How do you grip a helical surface where exposed aromatic and aliphatic side chains lie among polar and charged ones? A binder has to cover the greasy parts without stranding the polar groups beside them. That is the problem posed by our target, a bacterial STAS domain-containing protein. Every effect we discuss is computed, by evaluating the interface in predicted structures, and none is measured.

Here is the target: MNAAQKVILKKIGEKQDIIKIQFSSAPLKNQQHRYLAAALSKCFNNSYFRIILDLTHIDEPSYPFIATIIEASAKVRSRDGDIKIVNASDIAKQIIASFNSYSYLNISNRDEN

And here is the starting design, a 91-residue minibinder: GEEEKEEMKKNGYTVIQVLKDIVKMIKEIKKKDKSEEDKEELKLLEKGMPLFSGALDGYIIEFEKKGYMTKEEMKEFKKQAKEVKKEIKKV

Computed backbone of the complex, before any changes:
């Protein structure tokens, strides 16, 4: 039963041009970056560069996970997109915010975005 | 405000700590017989290192520009930044 999809991709927005990436359950910390990279590759291969990354099930992101976000953020910005992060834990917010001034990240404090 | 200054200083030291942790992780991975997962993790950590280090440089510039730190605080921050950059060069 737990062979269900680990990452959920939803088209959202009035133009259906935004992909929301969600984790269906908490992945192992050393697997976080793999699931994210696969989801991002699917987005980029289908020309989606406006992304909402929902961190509800990512309590403490690994550093490979953070590096994946930063690299992807640079790529989407080169294509006039962005990555907005929502539902981050306090730990995740602090780590990500530390790079926000010089990164391509946009952190939201809203529970639903 | 004073809360913004303290948050920015905290964020700068968080970047230093992240860099220290990554150096330690890279050293630990390089000591062992690497699985495919270890090779992938190492690649990502090494690719991310310039990005994290660039953020550190950005904080140094911002602190000097905005005056978030006293001269004494800035001297200590730069000292710790230099120490971690030396460790980065060793990996």
């Amino acid at each position: 039963m737990n062979a269900a999809q680990k990452v959920i991709l939803k088209k959202i927005g009035e133009k259906q041009d935004i992909i929301k990436i969600q984790f269906s359950s908490a992945p192992l910390k050393n697997q976080q970056h793999r699931y994210l990279a696969a989801a991002l590759s699917k987005c980029f291969n289908n020309s989606y560069f406006r992304i909402i990354l929902d961190l509800t099930h990512i309590d403490e992101p690994s550093y490979p996970f953070i590096a994946t976000i930063i690299e992807a953020s640079a790529k989407v910005r080169s294509r006039d997109g962005d990555i907005k992060i929502v539902n981050a834990s306090d730990i995740a917010k602090q780590i990500i915010a530390s790079f926000n001034s010089y990164s391509y990240l946009n952190i939201s404090n809203r529970d639903e975005n | 405000g004073e809360e913004e200054k303290e948050e920015m200083k905290k964020n700068g030291y968080t970047v230093i700590q992240v860099l220290k942790d990554i150096v330690k992780m890279i050293k630990e991975i390089k000591k062992k017989d690497k699985s495919e997962e270890d090779k992938e993790e190492l690649k990502l950590l090494e690719k991310g290192m310039p990005l994290f280090s660039g953020a550190l440089d950005g904080y140094i510039i911002e602190f000097e520009k905005k005056g978030y730190m006293t001269k004494e605080e800035m001297k200590e921050f730069k000292k710790q930044a230099k120490e971690v950059k030396k460790e980065i060069k060793k990996v």

The binder's first helix meets target Y63 and the stretch from Q94 to F99. Its second runs from target H33 and R34, past P64 and I70, to F99. Substitutions are always in the binder, and we compare each variant with the baseline, the best design so far.

## N11L and E62R

With N11L and E62R together, the variant underperforms in silico. N11, on the first helix, rests against target S98, while E62, on the second, has no lasting target contact. The variant cannot be placed reliably. Losing a small polar group at the interface may matter, but we cannot separate that from the charge reversal.

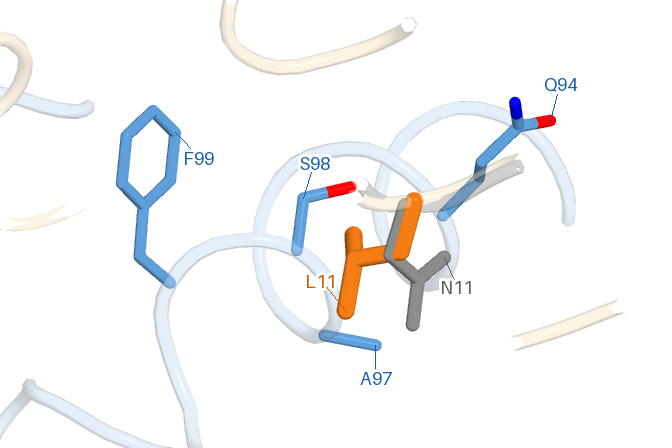
N11L, laid onto the earlier design's pose near target Q94, A97, S98 and F99, with the old side chain gray, the new one orange and target residues blue. Throughout, dashed lines are the polar contacts of just the one model drawn; some don't hold up in repeat predictions, and the text doesn't count them.

## L51F

Next comes L51F, on the second helix, and the modelled interface improves. Both side chains lie against target I70, but the ring plausibly covers more of this nonpolar surface. Elsewhere, binder Y59 gains a hydrogen bond to the backbone of target A97, and binder F52 loses touch with target A67. We carry F51 forward.

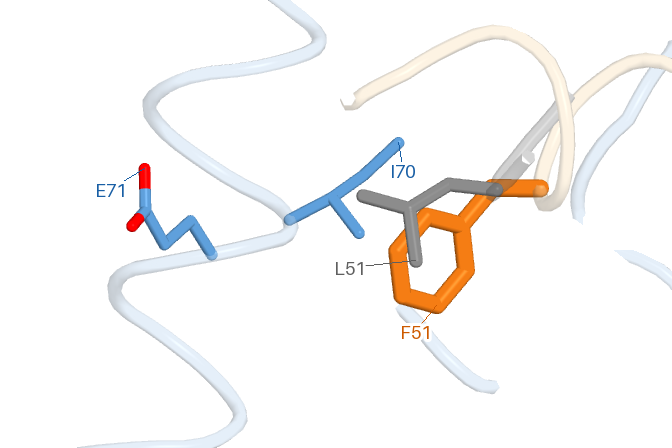
L51F beside target I70 and E71.

## N11F

For N11F, the predicted effect is strongly negative. In the current baseline, the asparagine hydrogen-bonds to target Q94 and touches S98; with phenylalanine, no dependable pose emerges. Taken with the leucine variant, this suggests that the spot is a poor home for a bulky hydrophobic group.

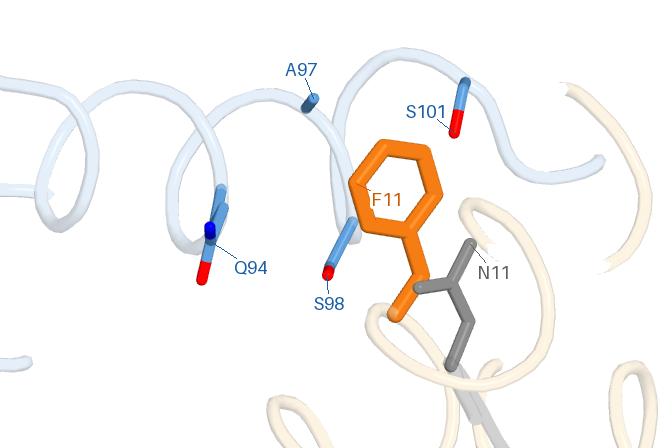
N11F near target Q94, A97, S98 and S101.

## F52Y and Y59K

Combine F52Y with Y59K, and predicted binding is sharply reduced. On the second helix, F52 sits among target I66, I70 and F99, while Y59 hydrogen-bonds to the backbone of target A97 and S98. The variant's placement is uncertain. A hydroxyl may be costly in that oily pocket, or lysine may replace the tyrosine poorly, or both.

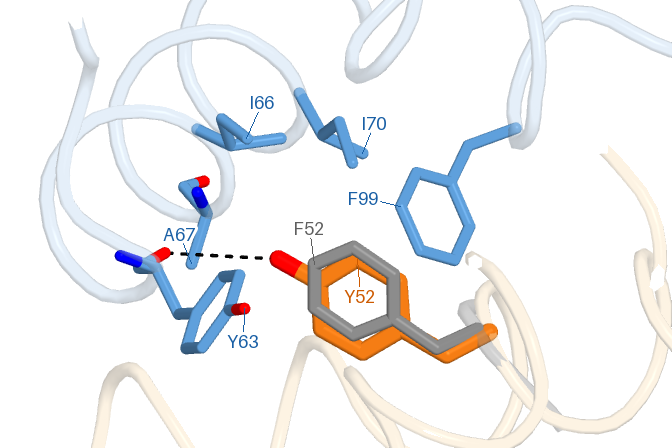
F52Y among target Y63, I66, A67, I70 and F99.

## D21W

D21W is computed to be highly unfavorable. This first-helix aspartate both touches target Y63 and hydrogen-bonds to it, and the tryptophan variant has no trustworthy pose. An indole is far larger than a carboxylate and cannot accept a hydrogen bond as it does, which may explain the loss.

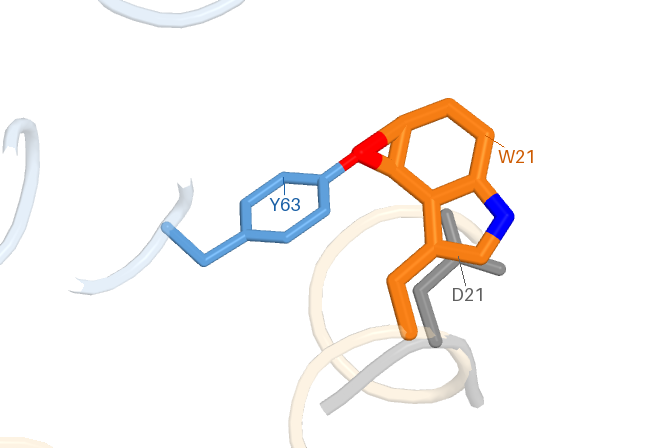
D21W beside target Y63.

## F51G and A55N

When we pair F51G with A55N, the modelled interface deteriorates. Glycine gives up the ring's contact with target I70. One turn along, asparagine keeps the alanine's contact with target F99 and reaches Y102. Binder T14, E40 and F52 pick up contacts, while Y59 loses its bond to target A97. Uncovering I70 is a plausible cost, though the asparagine could contribute too.

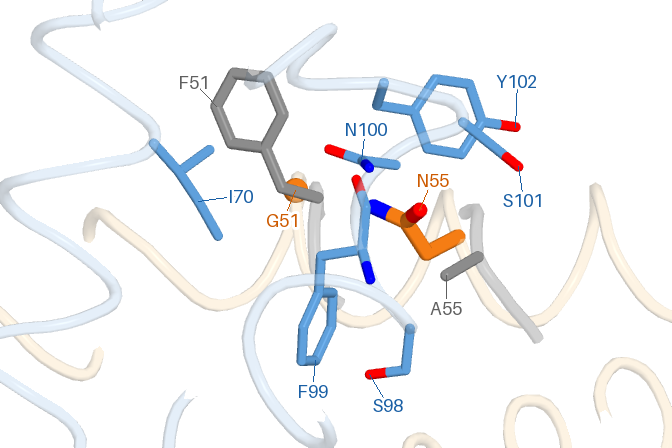
A55N and F51G near target I70, S98, F99 and Y102.

## V15A

The V15A variant outperforms the baseline in silico by a wide margin. Valine, on the first helix, touches target S98 and F99; alanine touches only S98. Binder N11 also trades its hydrogen bond to target Q94 for contact with A97. These contacts do not explain the gain. Perhaps the smaller residue lets the helix settle better, and alanine does favor helices. A15 joins the baseline.

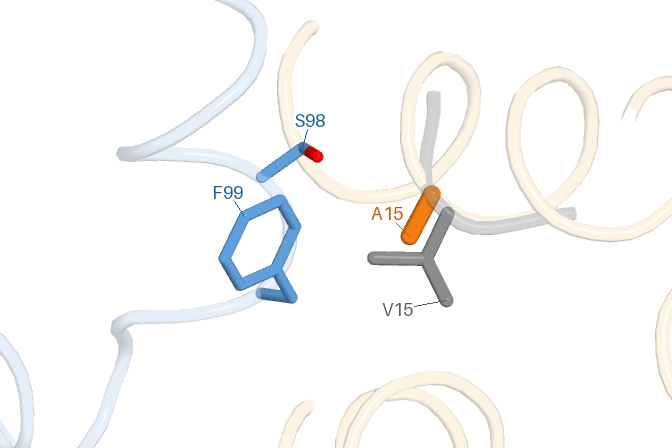
V15A beside target S98 and F99.

## G48L and Y59H

G48L and Y59H together have a positive predicted effect. Where glycine only grazes target A67, leucine lies against both A67 and Y63, apparently filling a gap along the second helix. Histidine keeps the tyrosine's hydrogen bond to the backbone of target S98, though not to A97. Binder L44 gains target A67, while binder A15, M25 and L45 shed contacts. We keep both substitutions, without knowing their separate shares.

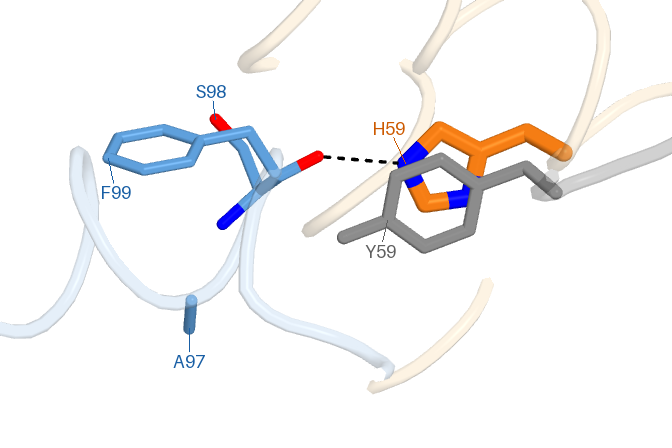
Y59H near target A97, S98 and F99.

## K10V and L45R

With K10V and L45R, the variant badly underperforms in silico. K10, on the first helix, leans on target Q94, and L45, on the second, covers target P64. The variant has no convincing pose. A long, charged arginine seems ill suited to a proline's nonpolar ring, but the valine may share the blame.

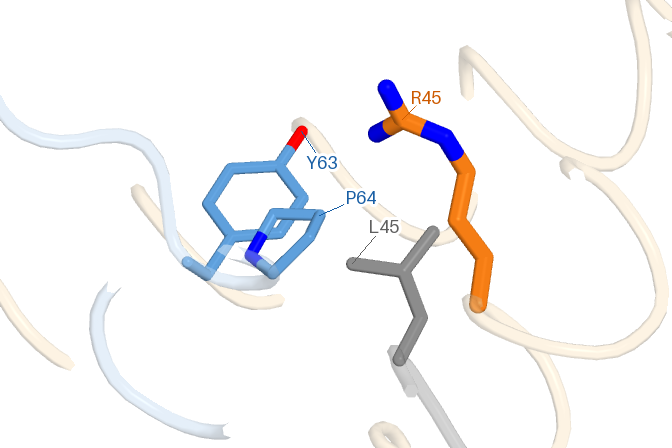
L45R near target Y63 and P64.

## V18F

At V18F, the modelled interface deteriorates severely. Valine, on the first helix, touches target Y63, and phenylalanine extends to I66, I95 and F99 as well. Binder F52 gains target I70, but L44 loses target H33 and L48 loses target Y63. So more contact at one position can accompany a poorer interface, perhaps because the ring displaces the neighboring helix.

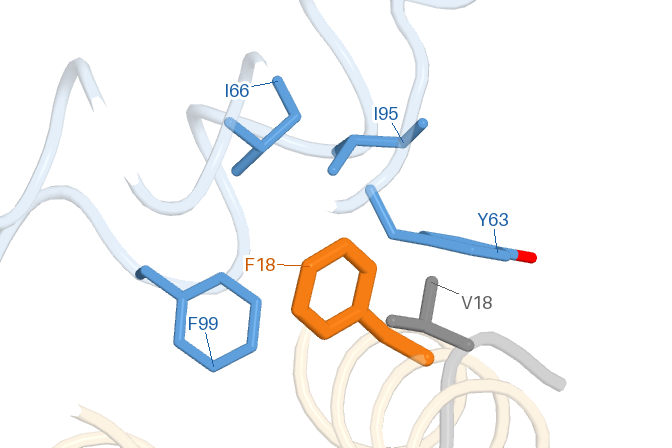
V18F among target Y63, I66, I95 and F99.

## K10L and V18I

For K10L with V18I, predicted binding is essentially unchanged. Leucine only brushes target Q94, where lysine made firmer contact. Isoleucine keeps target Y63 and adds I95. Position 18 may tolerate an extra carbon more easily than a ring, although the two substitutions could be offsetting each other. The baseline stays.

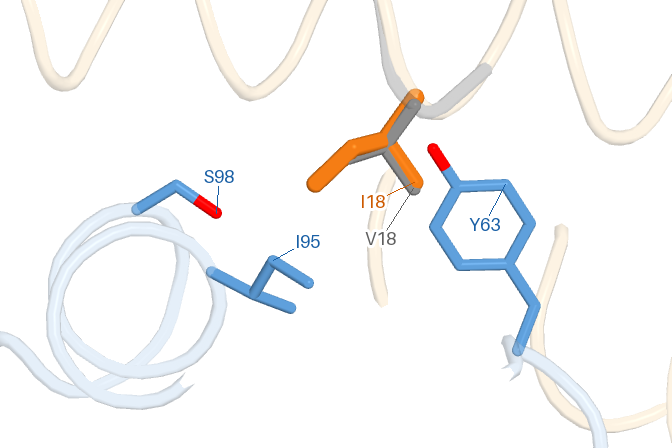
V18I near target Y63, I95 and S98.

## E37R and A55V

E37R plus A55V is computed to be favorable. In the loop, E37 makes only glancing contact with target R34, and arginine finds no regular partner, but neighboring binder D38 now forms a salt bridge with R34. Valine keeps the alanine's contact with target F99 and offers it more nonpolar surface. Either effect could account for the gain, and both substitutions go forward.

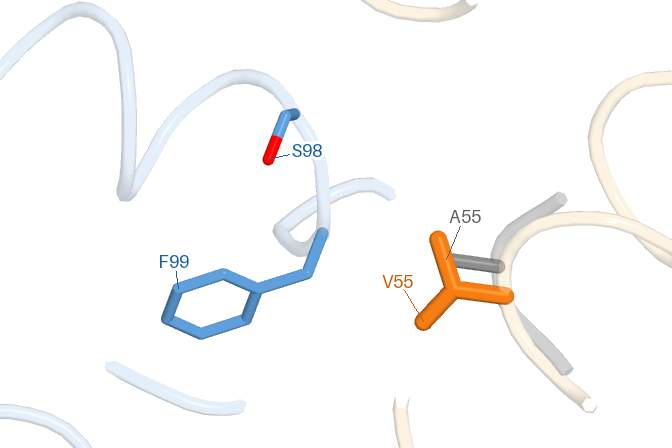
A55V beside target S98 and F99.

## L44F

Predicted binding is greatly reduced by L44F. This second-helix leucine nestles among target H33, P64 and A67, and with phenylalanine the complex is no longer modelled reliably. Both residues are hydrophobic, so the likely problem is shape: a broad, flat ring may not fit the same space.

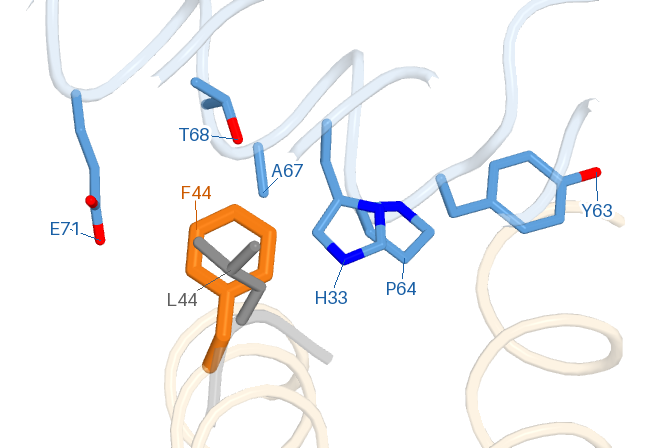
L44F, laid onto the earlier design's pose, near target H33, P64 and A67.

## I22H

I22H has a strongly negative predicted effect. Isoleucine, on the first helix, presses against target Y63, whereas the histidine variant has no well-defined placement. The tyrosine ring probably prefers an aliphatic neighbor here to a polar imidazole, which is costly to remove from water.

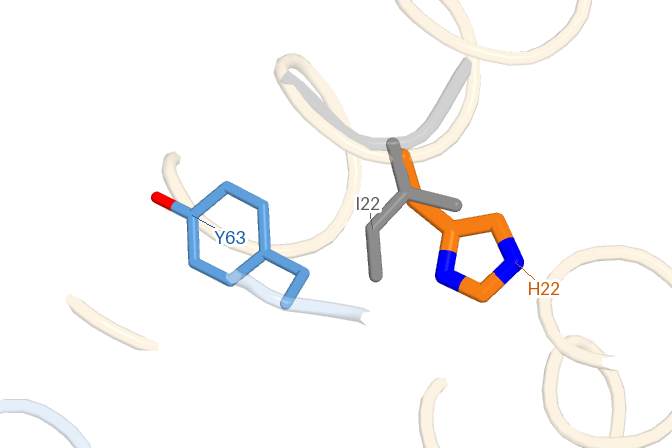
I22H, laid onto the earlier design's pose, beside target Y63.

## F51E

The F51E variant underperforms in silico. By now the phenylalanine spans target I70, F99 and Y104, while glutamate merely skims F99. Binder L45 regains target Y63, evidently without making up the difference. Together with the leucine and glycine designs, this suggests that position 51 benefits from broad hydrophobic coverage.

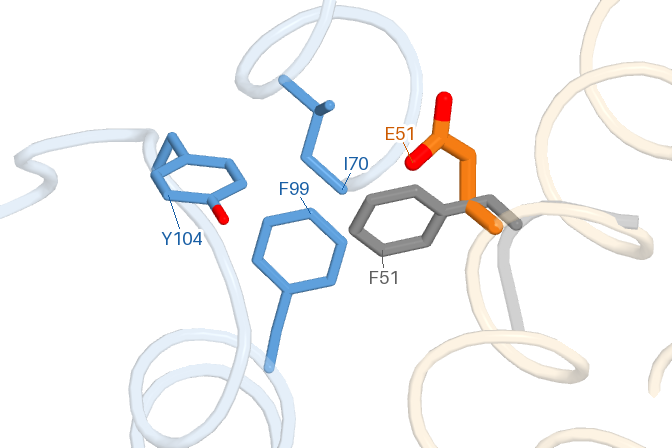
F51E near target I70, F99 and Y104.

## L45F

L45F is computed to be very unfavorable. Leucine touches target P64, and the ring adds Y63 and A67. Binder A15, V18 and L19 gain contacts around target S98 and F99, but L44 loses target H33 and L48 loses target Y63, just as with V18F. We might infer that excess bulk shifts the binder's seating, which could apply to arginine here too.

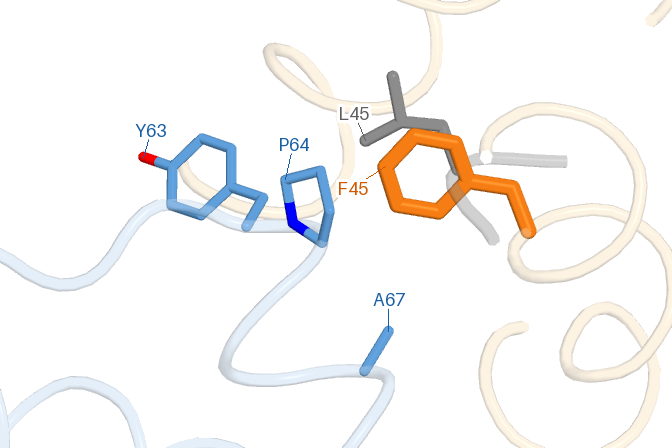
L45F near target Y63, P64 and A67.

## What this target wants

The best design is the baseline carrying V15A, E37R, G48L, F51, A55V and Y59H, with F51 coming from L51F. It far outperforms the start in silico, and its interface is predicted with confidence.

Its sequence is: GEEEKEEMKKNGYTAIQVLKDIVKMIKEIKKKDKSERDKEELKLLEKLMPFFSGVLDGHIIEFEKKGYMTKEEMKEFKKQAKEVKKEIKKV

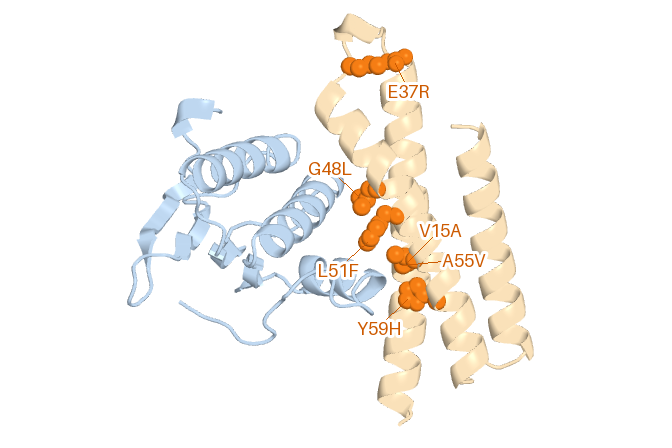
The final complex, with the target pale blue, the binder pale orange and side chains that differ from the start as orange spheres.

The predictions favor a closely fitted aliphatic center. Binder V18, I22, M25 and L48 surround target Y63, while L44 and L45 cover target P64. Aromatic bulk is favored at binder position 51, over target I70, F99 and Y104, with F52 and V55 also meeting F99. Position 15 does better with alanine than with valine.

Around that center, the favored design keeps polar partners. Binder T14 hydrogen-bonds to target Q94, D21 to target Y63, and H59 to the backbone of target S98, with the small, polar N11 nearby. Binder D38 and K47 form salt bridges with target R34 and E71, respectively. The cases for R37, L48, V55 and H59 each rest on paired substitutions.

The predictions disfavor large rings at binder positions 11, 18, 21, 44 and 45, histidine at 22 and an acid at 51. Above all, they favor side chains sized to their space, even where a bigger one would touch more of the target.